# Designing a nanobody against a Parcubacteria RNA pyrophosphohydrolase

The starting design was a 126-residue nanobody seated across two helices of an RNA pyrophosphohydrolase from the Parcubacteria group. Binding here was predicted by computer, structures and outcomes alike, and nothing was measured in an assay.

Target sequence: MSIKPLPQVPNCFYRVSIKGLILNERRNKFLISKDEAGFWDLPGGGLEWGETPQDDLAREVEEEMNLTITKTASRPCYFLTGKQTVNPNIHIVNIIFECQVDNFDFTPSPECLEIKFVDSKDIIELEVSDGVIKLMQIFDPQNHTVQI

Starting nanobody: QVQLVESGGGLVQAGGSLRLSCAASGNIGRIAAAGWYRQTPGSQRELVATIILDAGNPAGNTNYVDSVKGRFTISGDNAKNTVYLQMSSLKPEDTAVYYCNLKSFSRYTGYSIRYWGQGTQVTVSS

Predicted starting complex, target first:
Amino acid sequence: MSIKPLPQVPNCFYRVSIKGLILNERRNKFLISKDEAGFWDLPGGGLEWGETPQDDLAREVEEEMNLTITKTASRPCYFLTGKQTVNPNIHIVNIIFECQVDNFDFTPSPECLEIKFVDSKDIIELEVSDGVIKLMQIFDPQNHTVQI
Amino acid sequence: QVQLVESGGGLVQAGGSLRLSCAASGNIGRIAAAGWYRQTPGSQRELVATIILDAGNPAGNTNYVDSVKGRFTISGDNAKNTVYLQMSSLKPEDTAVYYCNLKSFSRYTGYSIRYWGQGTQVTVSS
């Protein structure tokens, strides 16, 4: 089987990615998902033309997990840069919105075989994207005490 | 190639202190996270302490197993590619081989890389 090549991009180009911050009940851990290659990342994906970030996030979560976002914050909570896990020559801006799903009984897909709520001690043992670690560097549960 | 060298172990009387160091050589990149583990013969390794380096909010970016809270402090220094474990009020129960684990940002991939040290013995006499 062949992997489709990624499109040619100019030097110093950043792709915009919309990612979800989905918190556990205690609001002290955030959700990550494992793809079929064994790498953990935040749920979400590339922003498409003509969609709001909230609509794009809802579409990505439904595609990856078959879950319905019930609420998405009107403003992003974090802004992070990183490299794409599959092609590290592509640099990414991650714009992160807190959101909620109706349940965690997801349908597995190539992008989401497993989900896990994590804090700093959990990620030391996982193969995680740059985005997950960078979020962990700035994630503070005290900033998320109020429900969206 | 990246090599991790633990140092600072040894024999100490109960109530004493030791400072373990885990220095990385080679092209490790920027250290993103680290952990100290310990192991006694016949047991699985136990995670003792973790740190997320270069945290914007340093409070809450360290974690400790309950048995060492208030006695052990993990820290890191990316300028020296080194992570430390300051151990105080040592007890005979702290006797183990201590291993460091470093997780780095790779300039060649979009995911973290994990490295293990070979271990350093800590022995606490009663």
């Amino acid at each position: 089987m062949s992997i489709k090549p990624l499109p040619q991009v100019p030097n110093c180009f950043y792709r915009v990615s919309i990612k979800g911050l989905i918190l556990n009940e205690r609001r002290n851990k955030f959700l990550i998902s494992k793809d079929e290659a064994g790498f953990w990342d935040l749920p979400g994906g590339g922003l498409e033309w003509g969609e709001t970030p909230q609509d794009d996030l809802a579409r990505e979560v439904e595609e990856e997990m078959n879950l319905t976002i019930t609420k998405t914050a009107s403003r992003p909570c974090y802004f992070l840069t990183g490299k794409q896990t599959v092609n590290p020559n592509i640099h990414i801006v991650n714009i992160i919105f807190e959101c909620q799903v109706d349940n965690f009984d997801f349908t597995p897909s190539p992008e989401c075989l497993e989900i896990k709520f994590v804090d700093s001690k959990d990620i030391i043992e996982l193969e995680v994207s740059d985005g997950v670690i960078k979020l962990m560097q700035i994630f503070d549960p005290q900033n998320h005490t109020v429900q969206i | 190639q990246v090599q991790l060298v633990e140092s600072g172990g040894g024999l100490v009387q109960a109530g004493g202190s030791l400072r373990l160091s885990c220095a990385a050589s080679g092209n490790i990149g920027r250290i993103a996270a680290a952990g100290w583990y310990r192991q006694t013969p016949g047991s699985q390794r136990e995670l003792v302490a973790t740190i997320i380096l270069d945290a914007g909010n340093p409070a809450g970016n360290t974690n400790y197993v309950d048995s060492v809270k208030g006695r052990f402090t993990i820290s890191g220094d990316n300028a020296k590619n080194t992570v430390y474990l300051q151990m105080s009020s040592l007890k005979p129960e702290d006797t183990a081989v201590y291993y460091c684990n470093l997780k780095s940002f790779s300039r060649y991939t979009g995911y973290s890389i994990r490295y293990w040290g070979q271990g350093t013995q800590v022995t606490v006499s009663s």

Numbering runs sequentially along each chain, without an antibody scheme. In CDR2, I52 lay against target S120, I123, M136 and Q137, while the backbones of L53 and G56 hydrogen-bonded to Q137. CDR3 placed K103 against target I124, F105 against I133 and Y111 against F39, and S112 paired its backbone with target V128. Every change below was made to the nanobody, on the current lead, which at first was this design.

## CDR2 and the target helices

With G56T and K103D introduced, the predicted verdict for binding was severe impairment. G56 had shared a backbone hydrogen bond with target Q137, and K103 had bonded to the backbone of target I124 and L126. No reliable pose emerged. Aspartate would plausibly be repelled by backbone carbonyls that suit lysine, but the threonine may share the blame.

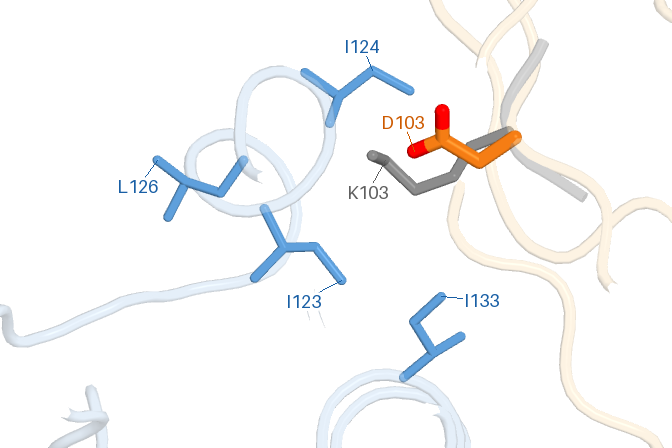
K103D near target I123, I124, L126 and I133, with the variant laid onto the earlier pose (old side chain gray, new one orange, target residues blue). In every panel, a dashed line is a polar contact in that particular model; only those that persist from model to model count as bonds in the text.

The variant carrying D54Y fell far short of the current lead in predicted binding. D54 had only grazed target Q137, whereas tyrosine rested against Q137 and I138. However, the G56 backbone bond to Q137 disappeared, suggesting that the ring gained its contacts by disturbing the loop.

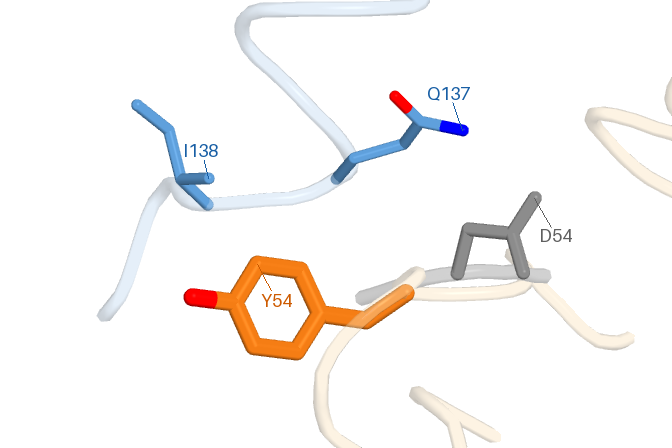
D54Y beside target Q137 and I138.

For L53E, predicted affinity was greatly diminished. L53 had bonded to target Q137 through its backbone, which glutamate could also do in principle, yet the variant found no dependable placement. The contacts don't explain this, though leucine may have supported the loop's shape.

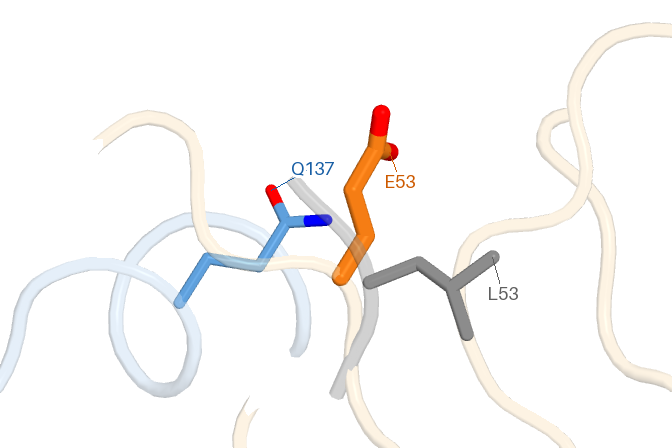
L53E beside target Q137.

## CDR3 around target D130

When S106G went in, binding was predicted to improve. The serine's backbone had bonded to target K83, and the glycine's bonded to target D130 instead. Nanobody S112 also gained a backbone bond to D130, and G110 gained one to target T85. Glycine's flexibility probably let CDR3 settle more closely, and this variant became the current lead.

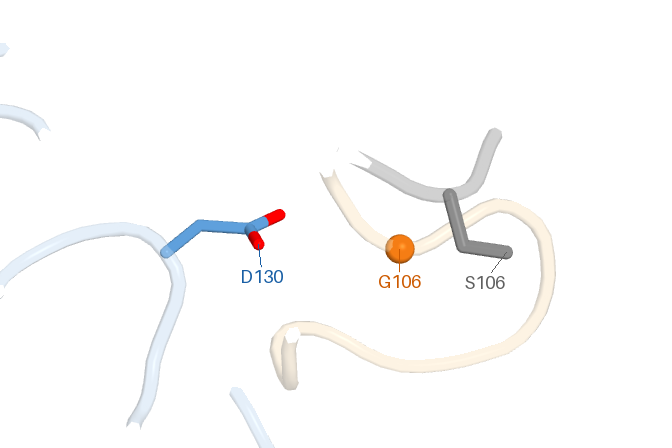
S106G beside target D130.

Carrying F105L and Y111A, the nanobody badly underperformed the current lead in modelled binding. Leucine kept the contacts of F105 with target I133 and K134 but lost D130. Y111 had covered target F39, T85, V128 and S129, of which alanine reached only F39. The newly gained G110 and S112 bonds vanished too. Either ring, or both, may have been bracing CDR3.

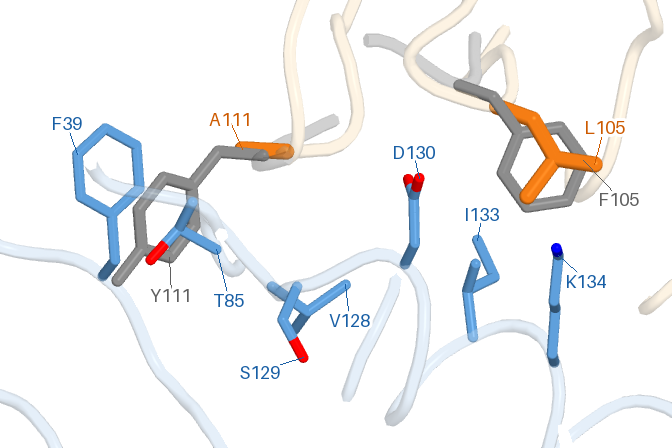
Y111A and F105L among target F39, T85, V128, S129, D130, I133 and K134.

## The surface around target I124 and Q137

Expected affinity dropped sharply with I52A. Isoleucine had bridged both target helices, touching S120, I123, M136 and Q137, and with alanine no trustworthy pose was found. A methyl group was presumably too small to fill that space.

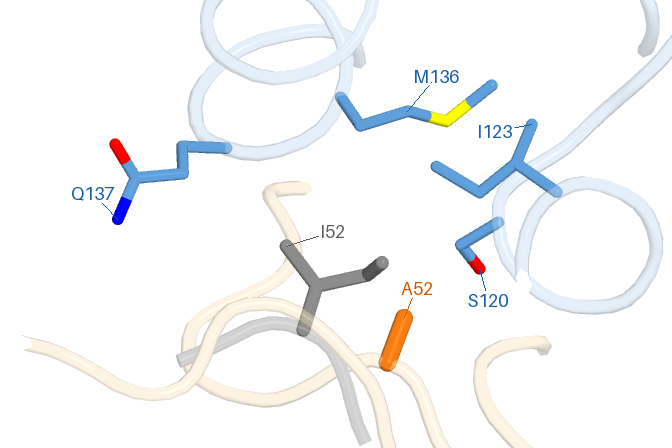
I52A with target S120, I123, M136 and Q137.

With G56N, the computed verdict was impairment. The glycine's backbone bond to target Q137 was lost, and asparagine made no lasting contact. Nanobody N57 also lost its hydrogen bond to target D140. D54 moved against Q137, hinting that the loop had rearranged.

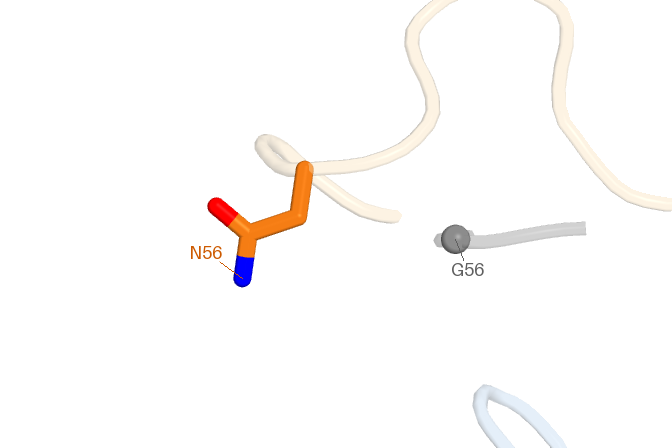
G56N, with the old binder laid onto the new pose and no target residue near enough to draw.

The variant with A33L and I52L outperformed the current lead in predicted binding. In CDR1, A33 had hardly reached target I124, while leucine nestled against both I123 and I124. L52 kept S120, M136 and Q137 but gave up I123. Fuller coverage of the two target isoleucines is a plausible explanation, though neither change was tested alone. Both were carried forward.

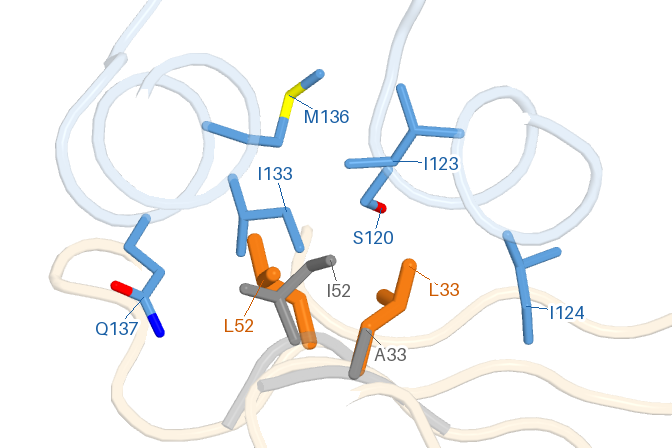
I52L and A33L among target S120, I123, I124, I133, M136 and Q137.

For N101I with G106Y, predicted affinity was diminished. I101 sat against target I124, which asparagine had merely brushed. Tyrosine, however, made no stable contact and lost the glycine's bond to target D130, while nanobody R114 lost its bonds to the backbone of target I124 and L126. Those losses may have outweighed the added hydrophobic contact.

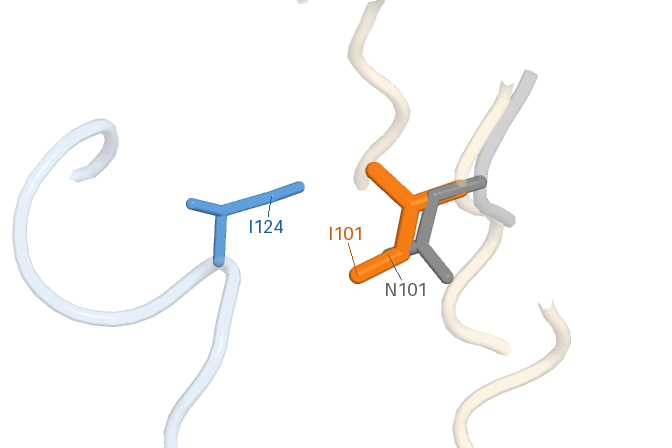
N101I beside target I124.

## The contacts of CDR3 and its neighboring loops

Introducing D54L and Y111H impaired modelled binding. Leucine, like the aspartate before it, only skimmed target Q137. Histidine retained target F39 but not the tyrosine's contacts with T85, V128 and S129. Nanobody G106 and S112 lost their bonds to target D130, although G106 and T109 gained bonds to K83. The smaller ring looks the likelier cause, but it was not isolated.

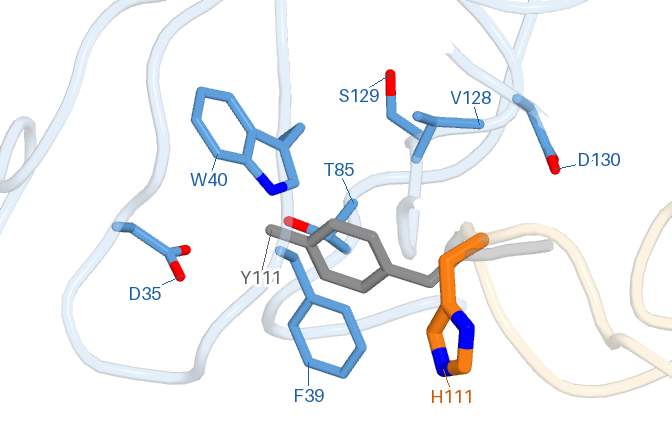
Y111H among target D35, F39, W40, T85, V128, S129 and D130.

The nanobody bearing G56I and S112A beat the current lead in predicted binding. I56 preserved the backbone bond to target Q137 and added a hydrophobic contact with I138. A112 gave up the serine's side-chain bond to target V128 but kept the backbone bonds to V128 and D130, so the hydroxyl appeared dispensable. G106 also gained a bond to target K83. The pair entered the current lead together, with the credit unresolved.

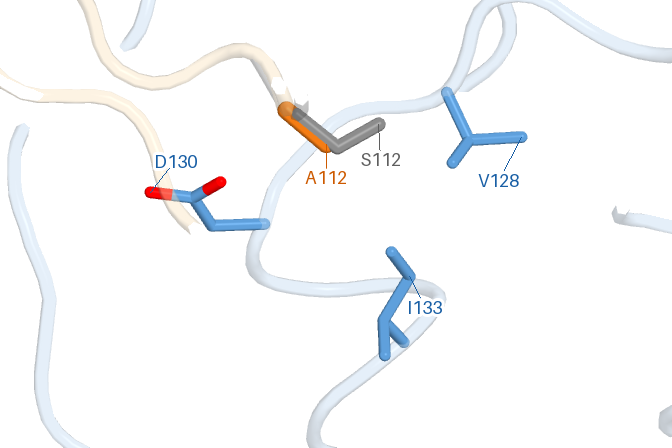
S112A beside target V128, D130 and I133.

Computed affinity was much reduced with A32L and A34S. L32 touched target I133 as alanine had, and position 34 still barely reached target I124. Meanwhile F105 lost target I133, G106 lost its bond to D130, and R114 lost its bond to L126. The larger leucine may have crowded CDR3, though the serine could also have contributed.

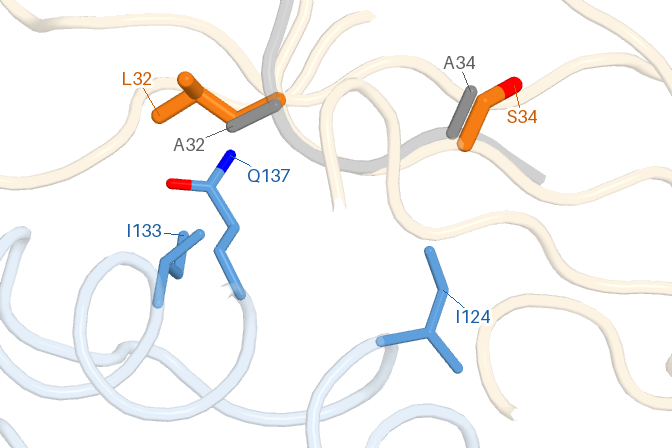
A32L and A34S near target I124, I133 and Q137.

With K103L, the prediction was essentially no change. Lysine had been bonding to the backbone of target I123 and L126 and lying against I124, and leucine kept only the I124 contact. Avoiding the cost of burying a charge perhaps offset the lost bonds. The current lead kept its lysine.

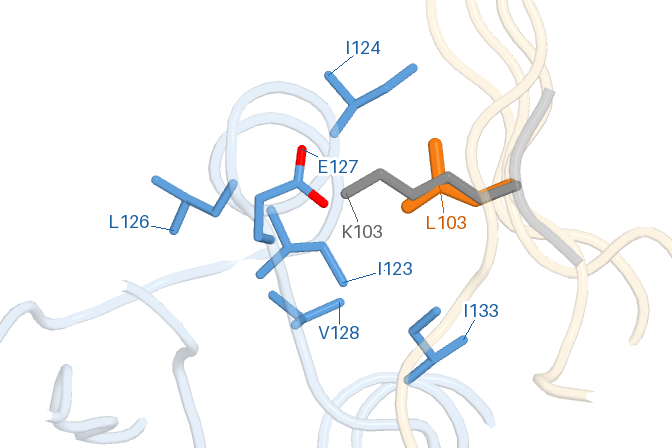
K103L among target I123, I124, L126, E127, V128 and I133.

The variant carrying L52I and A112W trailed far behind the current lead in predicted binding. I52 touched the same three target residues as leucine. Tryptophan pressed against target D130 and I133 but lost the alanine's backbone bonds to V128 and D130. Nanobody A32 and F105 both came away from I133, and F105 also left K134. Since isoleucine had served at 52 earlier, the bulky tryptophan is the stronger suspect.

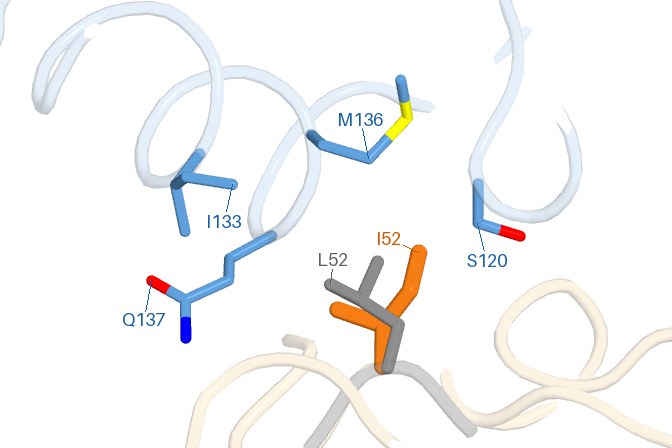
L52I with target S120, I133, M136 and Q137.

## The rim and the helix contacts

For G29N with T109S, predicted affinity was about retained. Position 29 in CDR1 had no persistent target contact either way. T109 had lightly brushed target K83, P88 and D130, and serine did the same while also grazing T85. Neither change was kept.

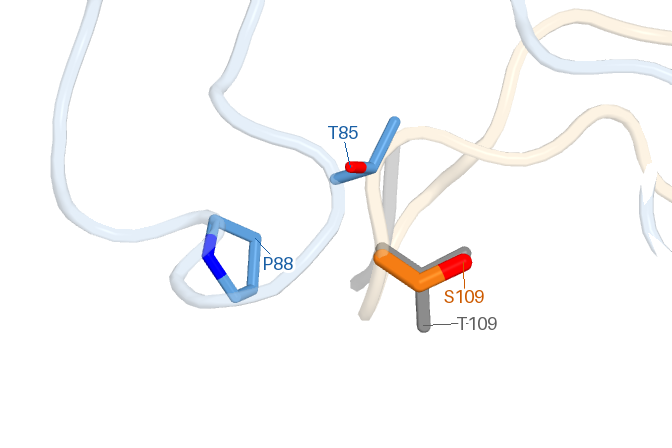
T109S near target T85 and P88.

When T109S was introduced alone, modelled binding again stayed level. Serine made the same faint contacts with target K83, P88 and D130, suggesting that the threonine's methyl group did little.

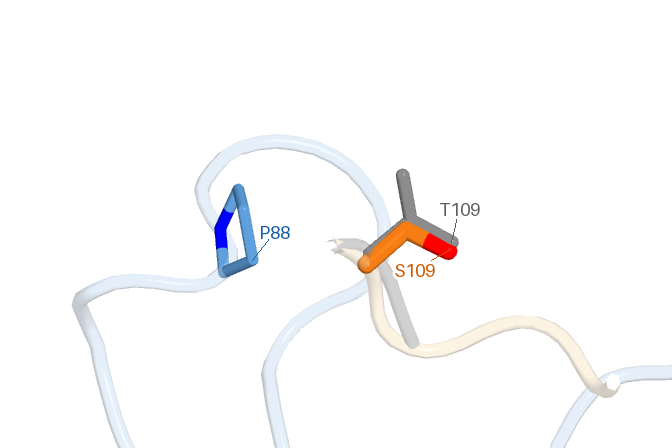
T109S near target P88.

The variant with G29N and K103L roughly matched the current lead in predicted binding. N29 remained out of steady contact. L103 lacked the lysine's hydrogen bonds and only grazed target I123, I124 and L126, and G106 lost its bond to target K83. Those bonds seemed expendable here, but nothing was gained and the current lead stood.

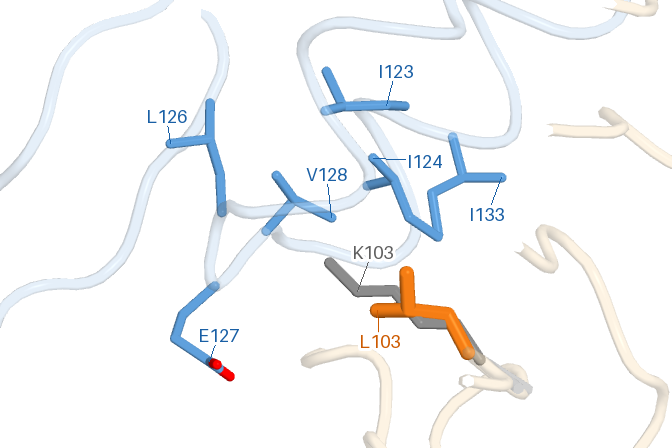
K103L among target I123, I124, L126, E127, V128 and I133.

Expected affinity declined with I56N. Asparagine lost both the backbone bond to target Q137 and the contact with I138. As with G56N, nanobody N57 let go of target D140 and D54 moved against Q137, while this time A32 also left target I133. Asparagine apparently favored a loop arrangement that fitted this helix less well.

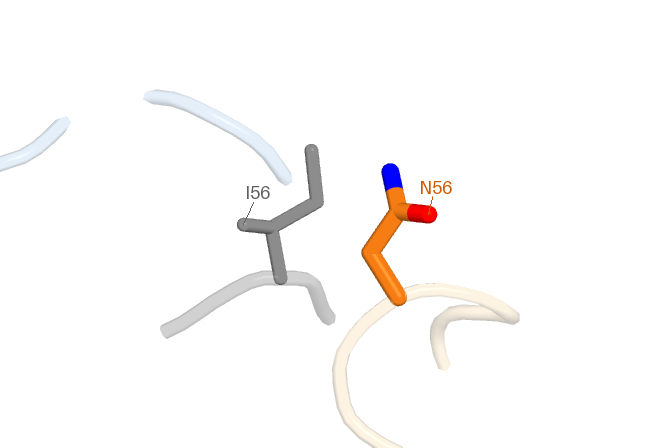
I56N, with the old binder laid onto the new pose and no target residue close enough to draw.

## What this target wants from a binder

The best design came from the G56I and S112A variant and carried A33L, I52L, G56I, S106G and S112A. It was predicted to bind far better than the starting nanobody, with a confidently modelled interface.

Final nanobody: QVQLVESGGGLVQAGGSLRLSCAASGNIGRIALAGWYRQTPGSQRELVATILLDAINPAGNTNYVDSVKGRFTISGDNAKNTVYLQMSSLKPEDTAVYYCNLKSFGRYTGYAIRYWGQGTQVTVSS

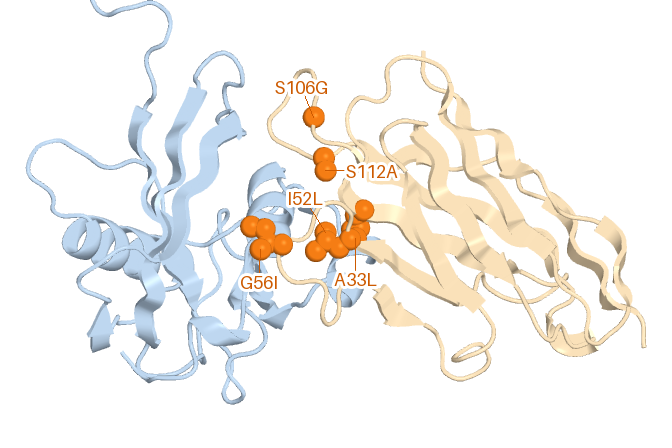
The whole final complex, with the target pale blue, the binder pale orange and side chains that differ from the start as orange spheres.

The predictions favored aliphatic side chains over the target helices: leucine at nanobody position 33 against I123 and I124, leucine or isoleucine at 52 against M136, and isoleucine at 56 against I138. They also favored keeping L53 and the CDR2 backbone bonds to target Q137.

In CDR3, they favored glycine at 106 and a small residue at 112, leaving the backbone free to bond with target V128 and D130. The aromatic F105 and Y111 stayed in every lead, covering target I133 and F39. Position 103 accepted lysine or leucine, and 29 and 109 tolerated the small changes tried.

The models argued against alanine at 52, glutamate at 53, tyrosine at 54 and asparagine at 56. Less certainly, because these came in pairs, they disfavored aspartate at 103, smaller residues at 105 and 111, and bulk at 32, 106 and 112. Added contact tended to help the predictions only when the backbone hydrogen bonds around it survived.